Tuning a minibinder for D-ribose pyranase

The target is D-ribose pyranase, with this sequence: MKKGGILNPAICSLLAELGHMDELLIVDAGYPLPPDGHVIDLTLTPGIPRFLDVLRAVAEELVIESITVASEITEFSPKLYQEILKIVGDVDVDEIPHHEFKEQSLGVKGIIRTAEFTPYANVRLLSGSAF

The starting binder is: GMSRFDRLEQLLEALYKIRDRITIARRELENNPSLSEKQKEFIREMIKELEEIEDIILRKIEEALA

Computed backbone of the complex, before any changes:
Amino acid sequence: MKKGGILNPAICSLLAELGHMDELLIVDAGYPLPPDGHVIDLTLTPGIPRFLDVLRAVAEELVIESITVASEITEFSPKLYQEILKIVGDVDVDEIPHHEFKEQSLGVKGIIRTAEFTPYANVRLLSGSAF
Amino acid sequence: GMSRFDRLEQLLEALYKIRDRITIARRELENNPSLSEKQKEFIREMIKELEEIEDIILRKIEEALA
């Protein structure tokens, strides 16, 4: 359920259309984009916007049931991973190899691309119910 | 599981990617005359974060070669 704050019309529309158990990706600048995916590309300049800023804004607006990340994040970007966990709170977390993450994410409802340069800054969010 | 060779390939790919991102960030810092001092400091902080990750990758390459 959307809680306000986000101004971007495409993101607002995407969040309003997410049903219970639909999935959303937030990804870094280097994540491979599927050619027919619903992509909202926010990149402006290197590092703007940062991944965590976008995640915080979405997490204020979306009830998150669970998240999935690439297991490589624990090894290569542990500081960013800890910040993700702080933002999303006490939800179920899956860690899977990055190649499986990419395969499983081909069917998500939408993809928000950030200009984050930190590697493995990618999260799949499972939308939950406010009710 | 992952062989030693496969592990080294993973680490070298990660190293290449992080170095490319550092290069892009440094070129933005060096070549964009419109950056404010606050914008420059933001990019310097991002480069520092990326260099910390590069150091992690380099250490893991050393461990895999040991």

All structures and binding outcomes here are computed predictions, and none has been tested by experiment.

What does E49→K, in the binder's second helix, do to the starting design? Prediction: the effect is positive, and this variant becomes the parent, the design that new changes are made on and compared with. E49 forms a salt bridge with target R50, whereas the lysine has no steady partner. Binder E52 also loses its salt bridge with target K79. The gains come on the first helix, where Q10 hydrogen-bonds to target E72, A14 meets target F76 and K17 lies against target Y120. Giving up the charge pair may let the binder settle into a better overall position.

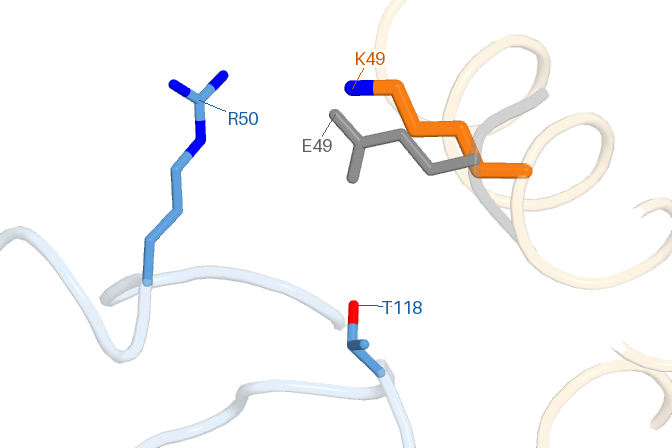
E49→K near target R50 and T118, with the old side chain in gray, the new one in orange and target residues in blue. Dashes in these pictures mark polar contacts in a single prediction; a bond that most other predictions lack is treated as absent in the text.

How does M46→H, also in the second helix, fare? Prediction: its effect is strongly negative, so the parent stays. The methionine rests against target P46 and F117, while the histidine variant cannot be placed on the target with confidence. A flexible, nonpolar chain probably suits this greasy patch better than a rigid, polar ring.

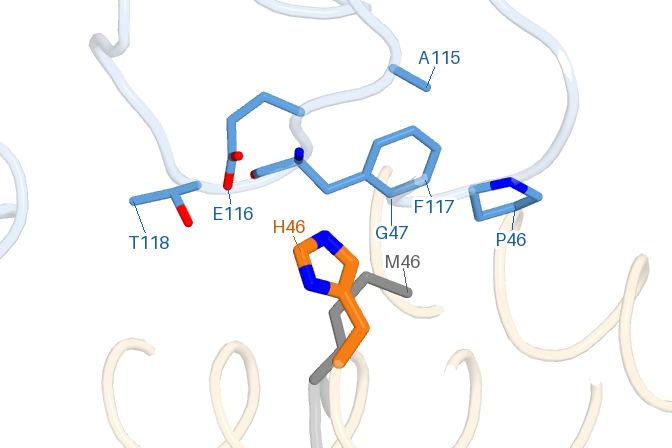
M46→H with target P46, G47 and A115 through T118.

What about Q10→N in the first helix? Prediction: a large negative effect, and the change is dropped. Q10 lies against target E72 and hydrogen-bonds to it, but with asparagine there is no reliable binding mode. The amide is the same and the chain is one carbon shorter, so lost reach is a plausible cause.

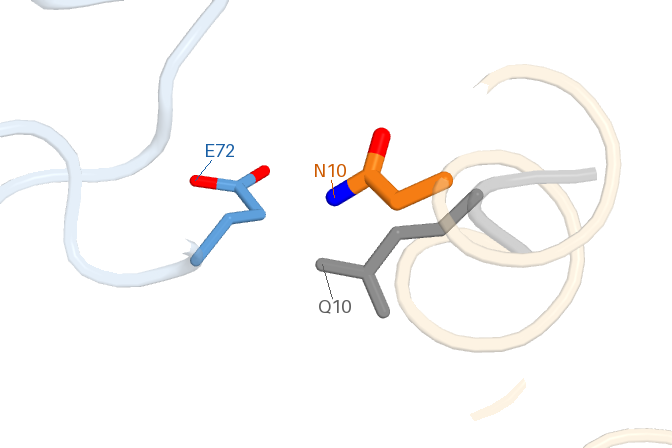
Q10→N beside target E72, with the variant overlaid on the parent's pose.

What happens when A14→S and F42→Y are made together? Prediction: the effect is strongly negative, and neither is kept. In the parent, A14 sits against target F76 and Y120, and F42 covers target G47 and I48. The variant has no dependable placement. Each change adds a hydroxyl to a nonpolar contact, which can be costly without a hydrogen-bond partner, but either or both could be responsible.

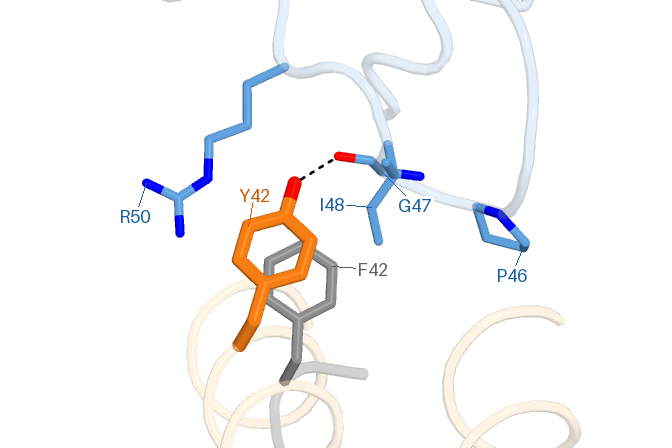
F42→Y with target P46, G47, I48 and R50.

How does the binder respond to A25→L in the first helix? Prediction: positively, making this the new parent. Alanine touches only target F117, while leucine spans both F117 and P46. Binder M46 also trades its contact with target F117 for one with G47. The longer hydrophobic chain seems to fill space between the proline and the aromatic ring that a methyl group leaves empty.

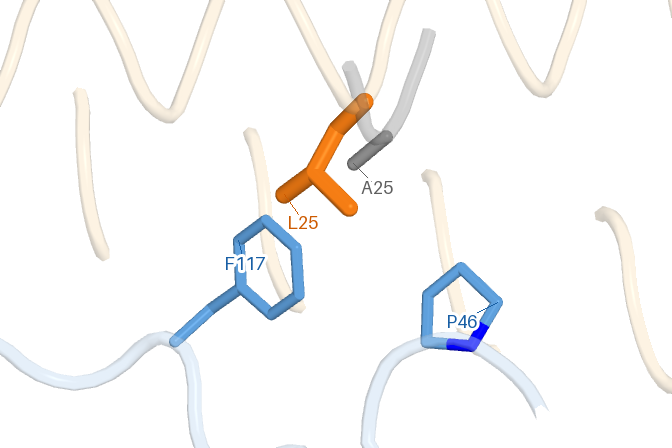
A25→L next to target P46 and F117.

With L25 in place, what does M46→H do? Prediction: the effect is strongly negative, and methionine stays. This time the complex can be modelled, and the histidine leans on target F117 while giving up the methionine's contacts with target P46 and G47. Touching the aromatic ring apparently does not make up for leaving that loop.

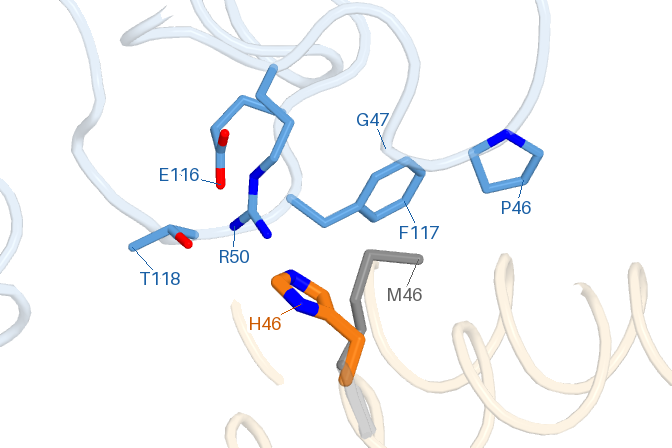
M46→H among target P46, G47, R50 and E116 through T118.

What comes of I56→M, farther along the second helix? Prediction: the effect is positive, and the change joins the parent. I56 has no lasting contact with the target, but methionine reaches target F76, which binder L11, A14 and I57 also touch. Its longer, unbranched chain probably extends the hydrophobic cover around that ring, and sulfur generally sits well against aromatics.

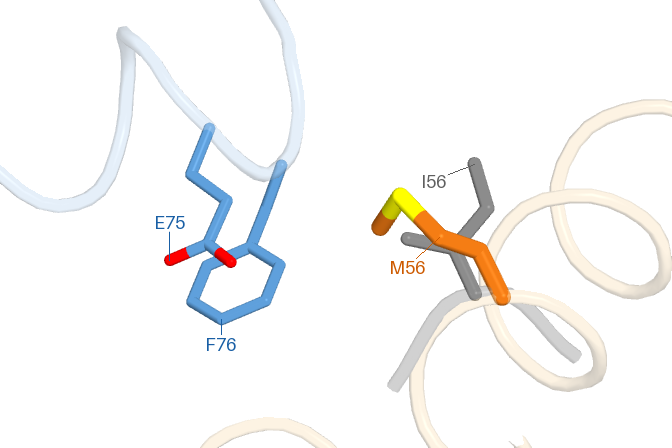
I56→M near target E75 and F76.

How does M46→H behave in the parent carrying M56? Prediction: negatively, so it is set aside. Where methionine lies firmly against target P46 and G47, histidine only grazes G47 and R50. Elsewhere, binder E13 gains a salt bridge with target K102 and binder I43 meets target P46, but these additions seem not to repay the looser fit at position 46.

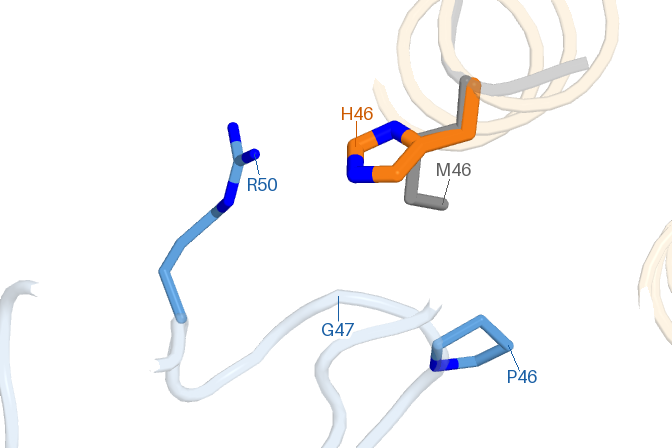
M46→H beside target P46, G47 and R50.

What if K49→E restores the original glutamate? Prediction: the effect is strongly negative, and the parent keeps K49. The salt bridge with target R50 returns in place of a lysine with no steady contact. Meanwhile, binder Q10 loses its close fit against target E72, and binder A14 parts from target Y120. As with the forward change, the charge pair goes with poorer contact along the first helix, suggesting that a locally attractive bond can hold the whole binder in a less favorable position.

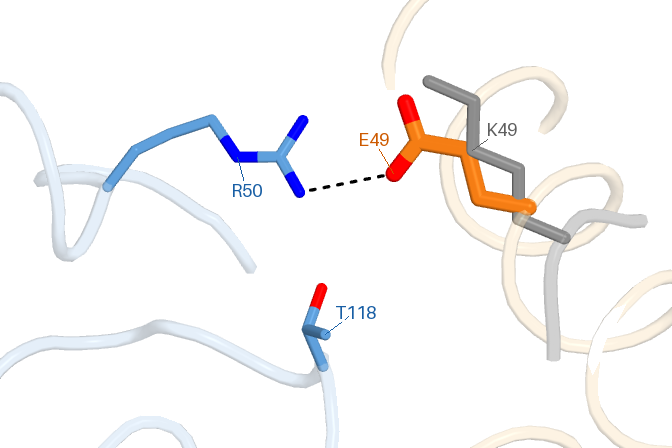
K49→E near target R50 and T118.

Does Q39→N, early in the second helix, make a difference? Prediction: the effect is about neutral, and the parent is unchanged. Neither side chain holds a contact with the target, which probably explains why shortening this amide matters so little.

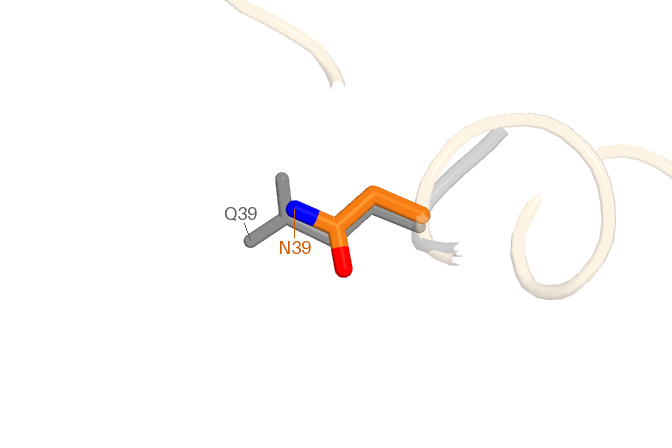
Q39→N, with no target residue close enough to be drawn.

What follows from combining R21→G with F42→T? Prediction: a strongly negative effect, and both are discarded. R21 forms a salt bridge with target D28, hydrogen-bonds to the backbone of target F117 and T118, and lies along the F117 ring. F42 touches target G47, I48 and R50. With both replaced, no trustworthy complex emerges. Glycine can supply none of the arginine's side-chain interactions and tends to weaken helices, though this pair alone cannot show which change matters more.

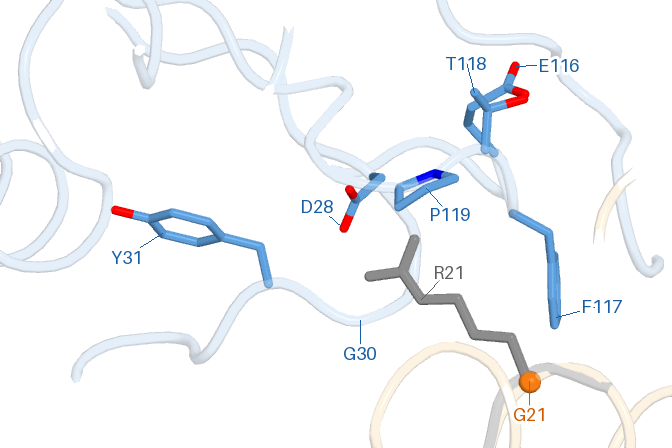
R21→G overlaid on the parent's pose, with target D28, G30, Y31 and E116 through P119.

How does Q10→L compare with the parent? Prediction: its effect is roughly neutral, so Q10 remains. Leucine keeps the glutamine's contact with target E72 and adds one with F76. An amide is evidently not essential here. Leucine is no longer than asparagine, which fared badly, so length cannot be the whole story: its nonpolar contact with the ring may compensate for the shorter reach.

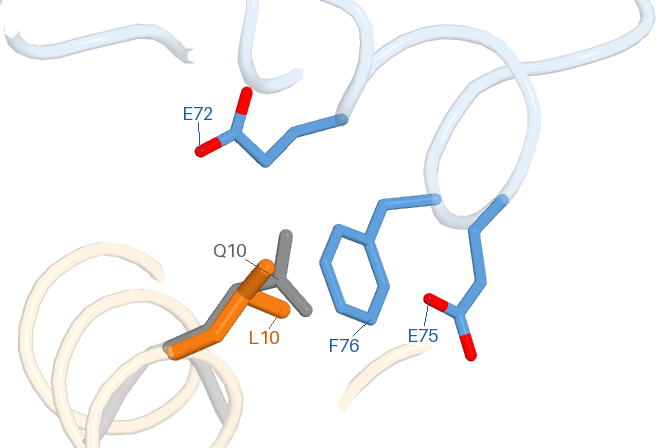
Q10→L with target E72, E75 and F76.

What is the result of L25→V? Prediction: the effect is negative, and leucine is retained. Valine still touches target F117 but no longer reaches P46, and binder M46 swaps target G47 for F117. This resembles the arrangement with alanine, supporting the idea that position 25 needs enough length to span both target residues. Valine is also less at home in a helix.

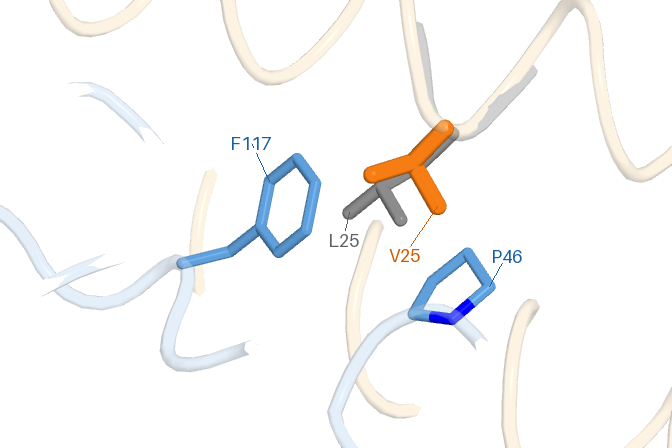
L25→V next to target P46 and F117.

What do E45→K and M46→H do as a pair? Prediction: their effect is negative, and neither carries forward. Position 45 has no steady target contact with either charge. Histidine again exchanges target P46 and G47 for F117, while binder F42 loses target I48 and binder L50 loses target F117. M46→H alone is similarly unfavorable in this parent, so it probably accounts for the decline.

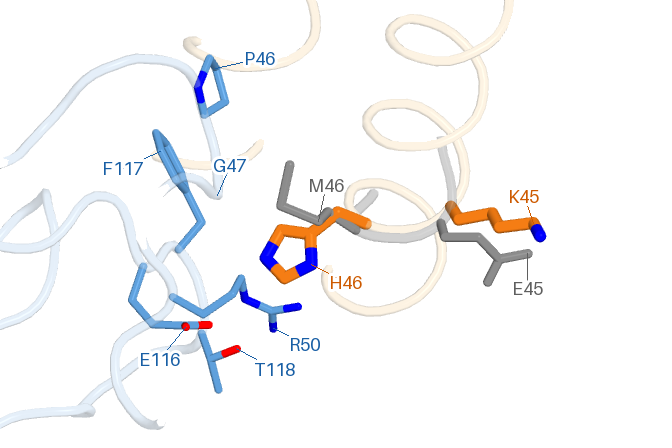
M46→H and E45→K, with target P46, G47, R50 and E116 through T118.

What about I18→V in the first helix together with F42→Q in the second? Prediction: the effect is positive, and both enter the parent. Valine preserves the isoleucine's contact with target P119. Glutamine gives up the phenylalanine's hold on target G47, I48 and R50, while binder M46 adds target F117 to P46 and G47. Less bulk may let the helices sit more snugly, but the contacts do not clearly explain the gain, and neither change can be credited alone.

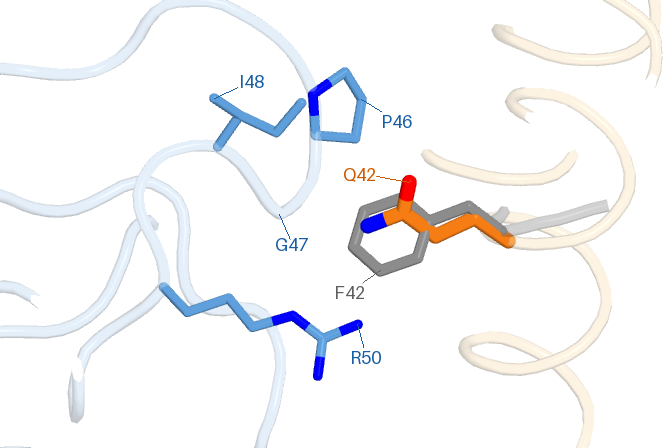
F42→Q with target P46, G47, I48 and R50.

With V18 and Q42 present, how does M46→H fare? Prediction: the effect is negative, leaving the parent as it is. Histidine hydrogen-bonds to target R50 and the backbone of T118, and rests against F117 and T118. It lacks the methionine's contacts with target P46 and G47, however. Even with polar partners available, it seems a poor exchange for nonpolar contact with that loop.

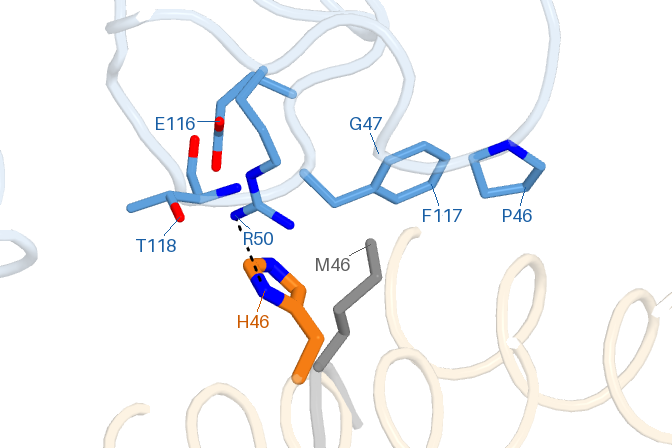
M46→H shown against target P46, G47, R50 and E116 through T118.

What if A14→T accompanies M46→H? Prediction: the effect is strongly negative, and both are rejected. Threonine still touches target F76 but replaces the alanine's nonpolar contact with target Y120 by a hydrogen bond. Histidine leaves target P46 and G47, lying against R50, E116 and F117 and hydrogen-bonding to E116. Binder Q10 gains target F76 and binder I24 gains target P46, but binder K17 loses target P119 and Y120. The drop exceeds that of M46→H alone in this parent, suggesting that the larger, branched residue at 14 disturbs a close fit.

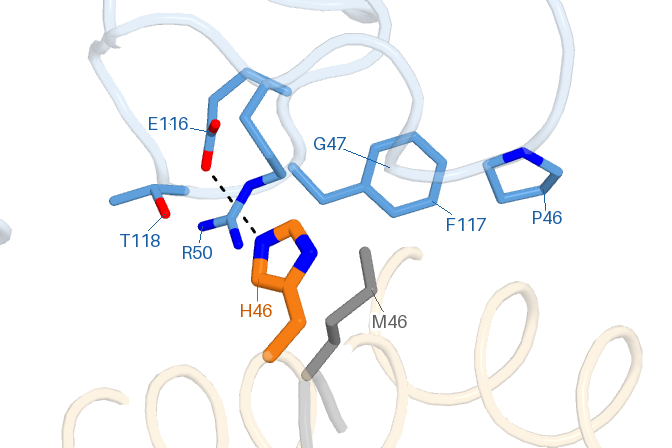
M46→H in the variant with A14→T, alongside target P46, G47, R50 and E116 through T118.

What does R21→G do by itself? Prediction: it has a large negative effect, so arginine stays. Without the salt bridge to target D28, the hydrogen bonds to the backbone of target F117 and T118, and the contact with the F117 ring, the binder finds no convincing position. This change is enough alone, which points to R21 as an anchor, although a less stable helix may contribute.

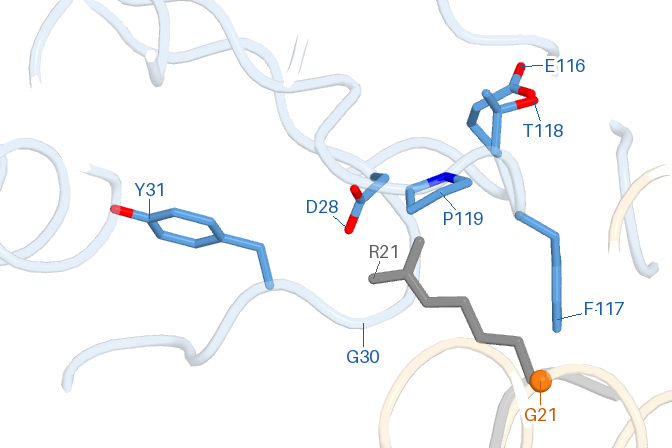
R21→G laid onto the parent's pose, near target D28, G30, Y31 and E116 through P119.

How do Q10→L and Q42→T work together? Prediction: the effect is about neutral, and the parent is kept. Leucine gives up the hydrogen bond to target E72 but stays against that residue and adds target F76. Threonine just brushes target R50, where Q42 has no steady contact, and binder I43 picks up target P46. This looks like an even trade at position 10 and little consequence at 42.

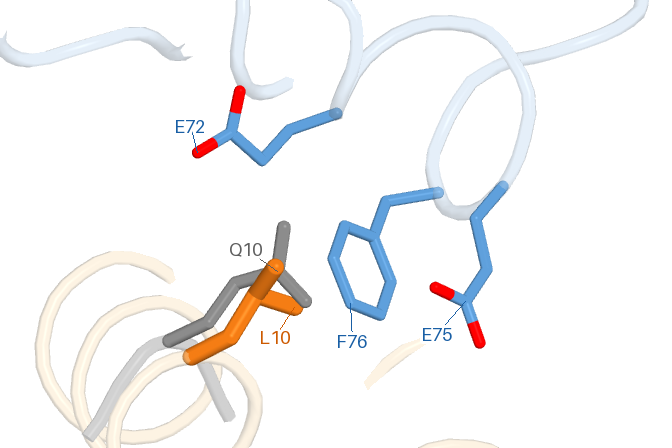
Q10→L in the variant with Q42→T, beside target E72, E75 and F76.

The best design overall carries I18→V, A25→L, F42→Q, E49→K and I56→M. Its modelled interface is confident, and its predicted binding is far better than that of the starting design.

Its sequence is: GMSRFDRLEQLLEALYKVRDRITILRRELENNPSLSEKQKEQIREMIKKLEEIEDMILRKIEEALA

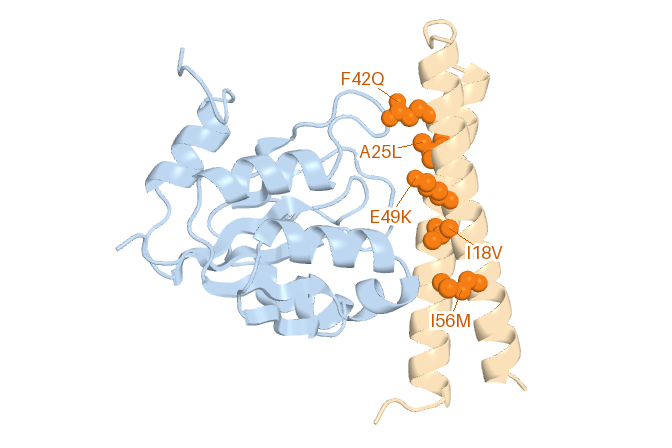
The whole final complex, with the target in pale blue, the binder in pale orange and the side chains that differ from the start as orange spheres.

For this target, the predictions favor an arginine anchor with well-fitted hydrophobic residues around it. Binder R21 ties together target D28 and the backbone of target F117 and T118. Around target P46, G47 and F117, the preference is for a long nonpolar residue such as leucine at binder position 25 and methionine at 46, supported by binder I24, E28 and L50. Binder V18 and I53 cover target P119, and binder K17 lies along target P119 and Y120.

At target F76, the predictions favor nonpolar cover from binder L11, M56 and I57, with a small alanine at 14 fitting against both F76 and Y120. Binder R7 and K60 supply positive charges for target E75. Position 10, facing target E72, accepts glutamine or leucine, while positions 39 and 42 tolerate the polar swaps tried.

The predictions argue against glycine at 21, histidine at 46, asparagine at 10 and short side chains at 25. Serine and threonine at 14 are suspect, though each appears only alongside another change. Lysine is favored over glutamate at 49 despite the lost salt bridge with target R50, so an added polar bond is best judged by what happens to the fit of the whole interface.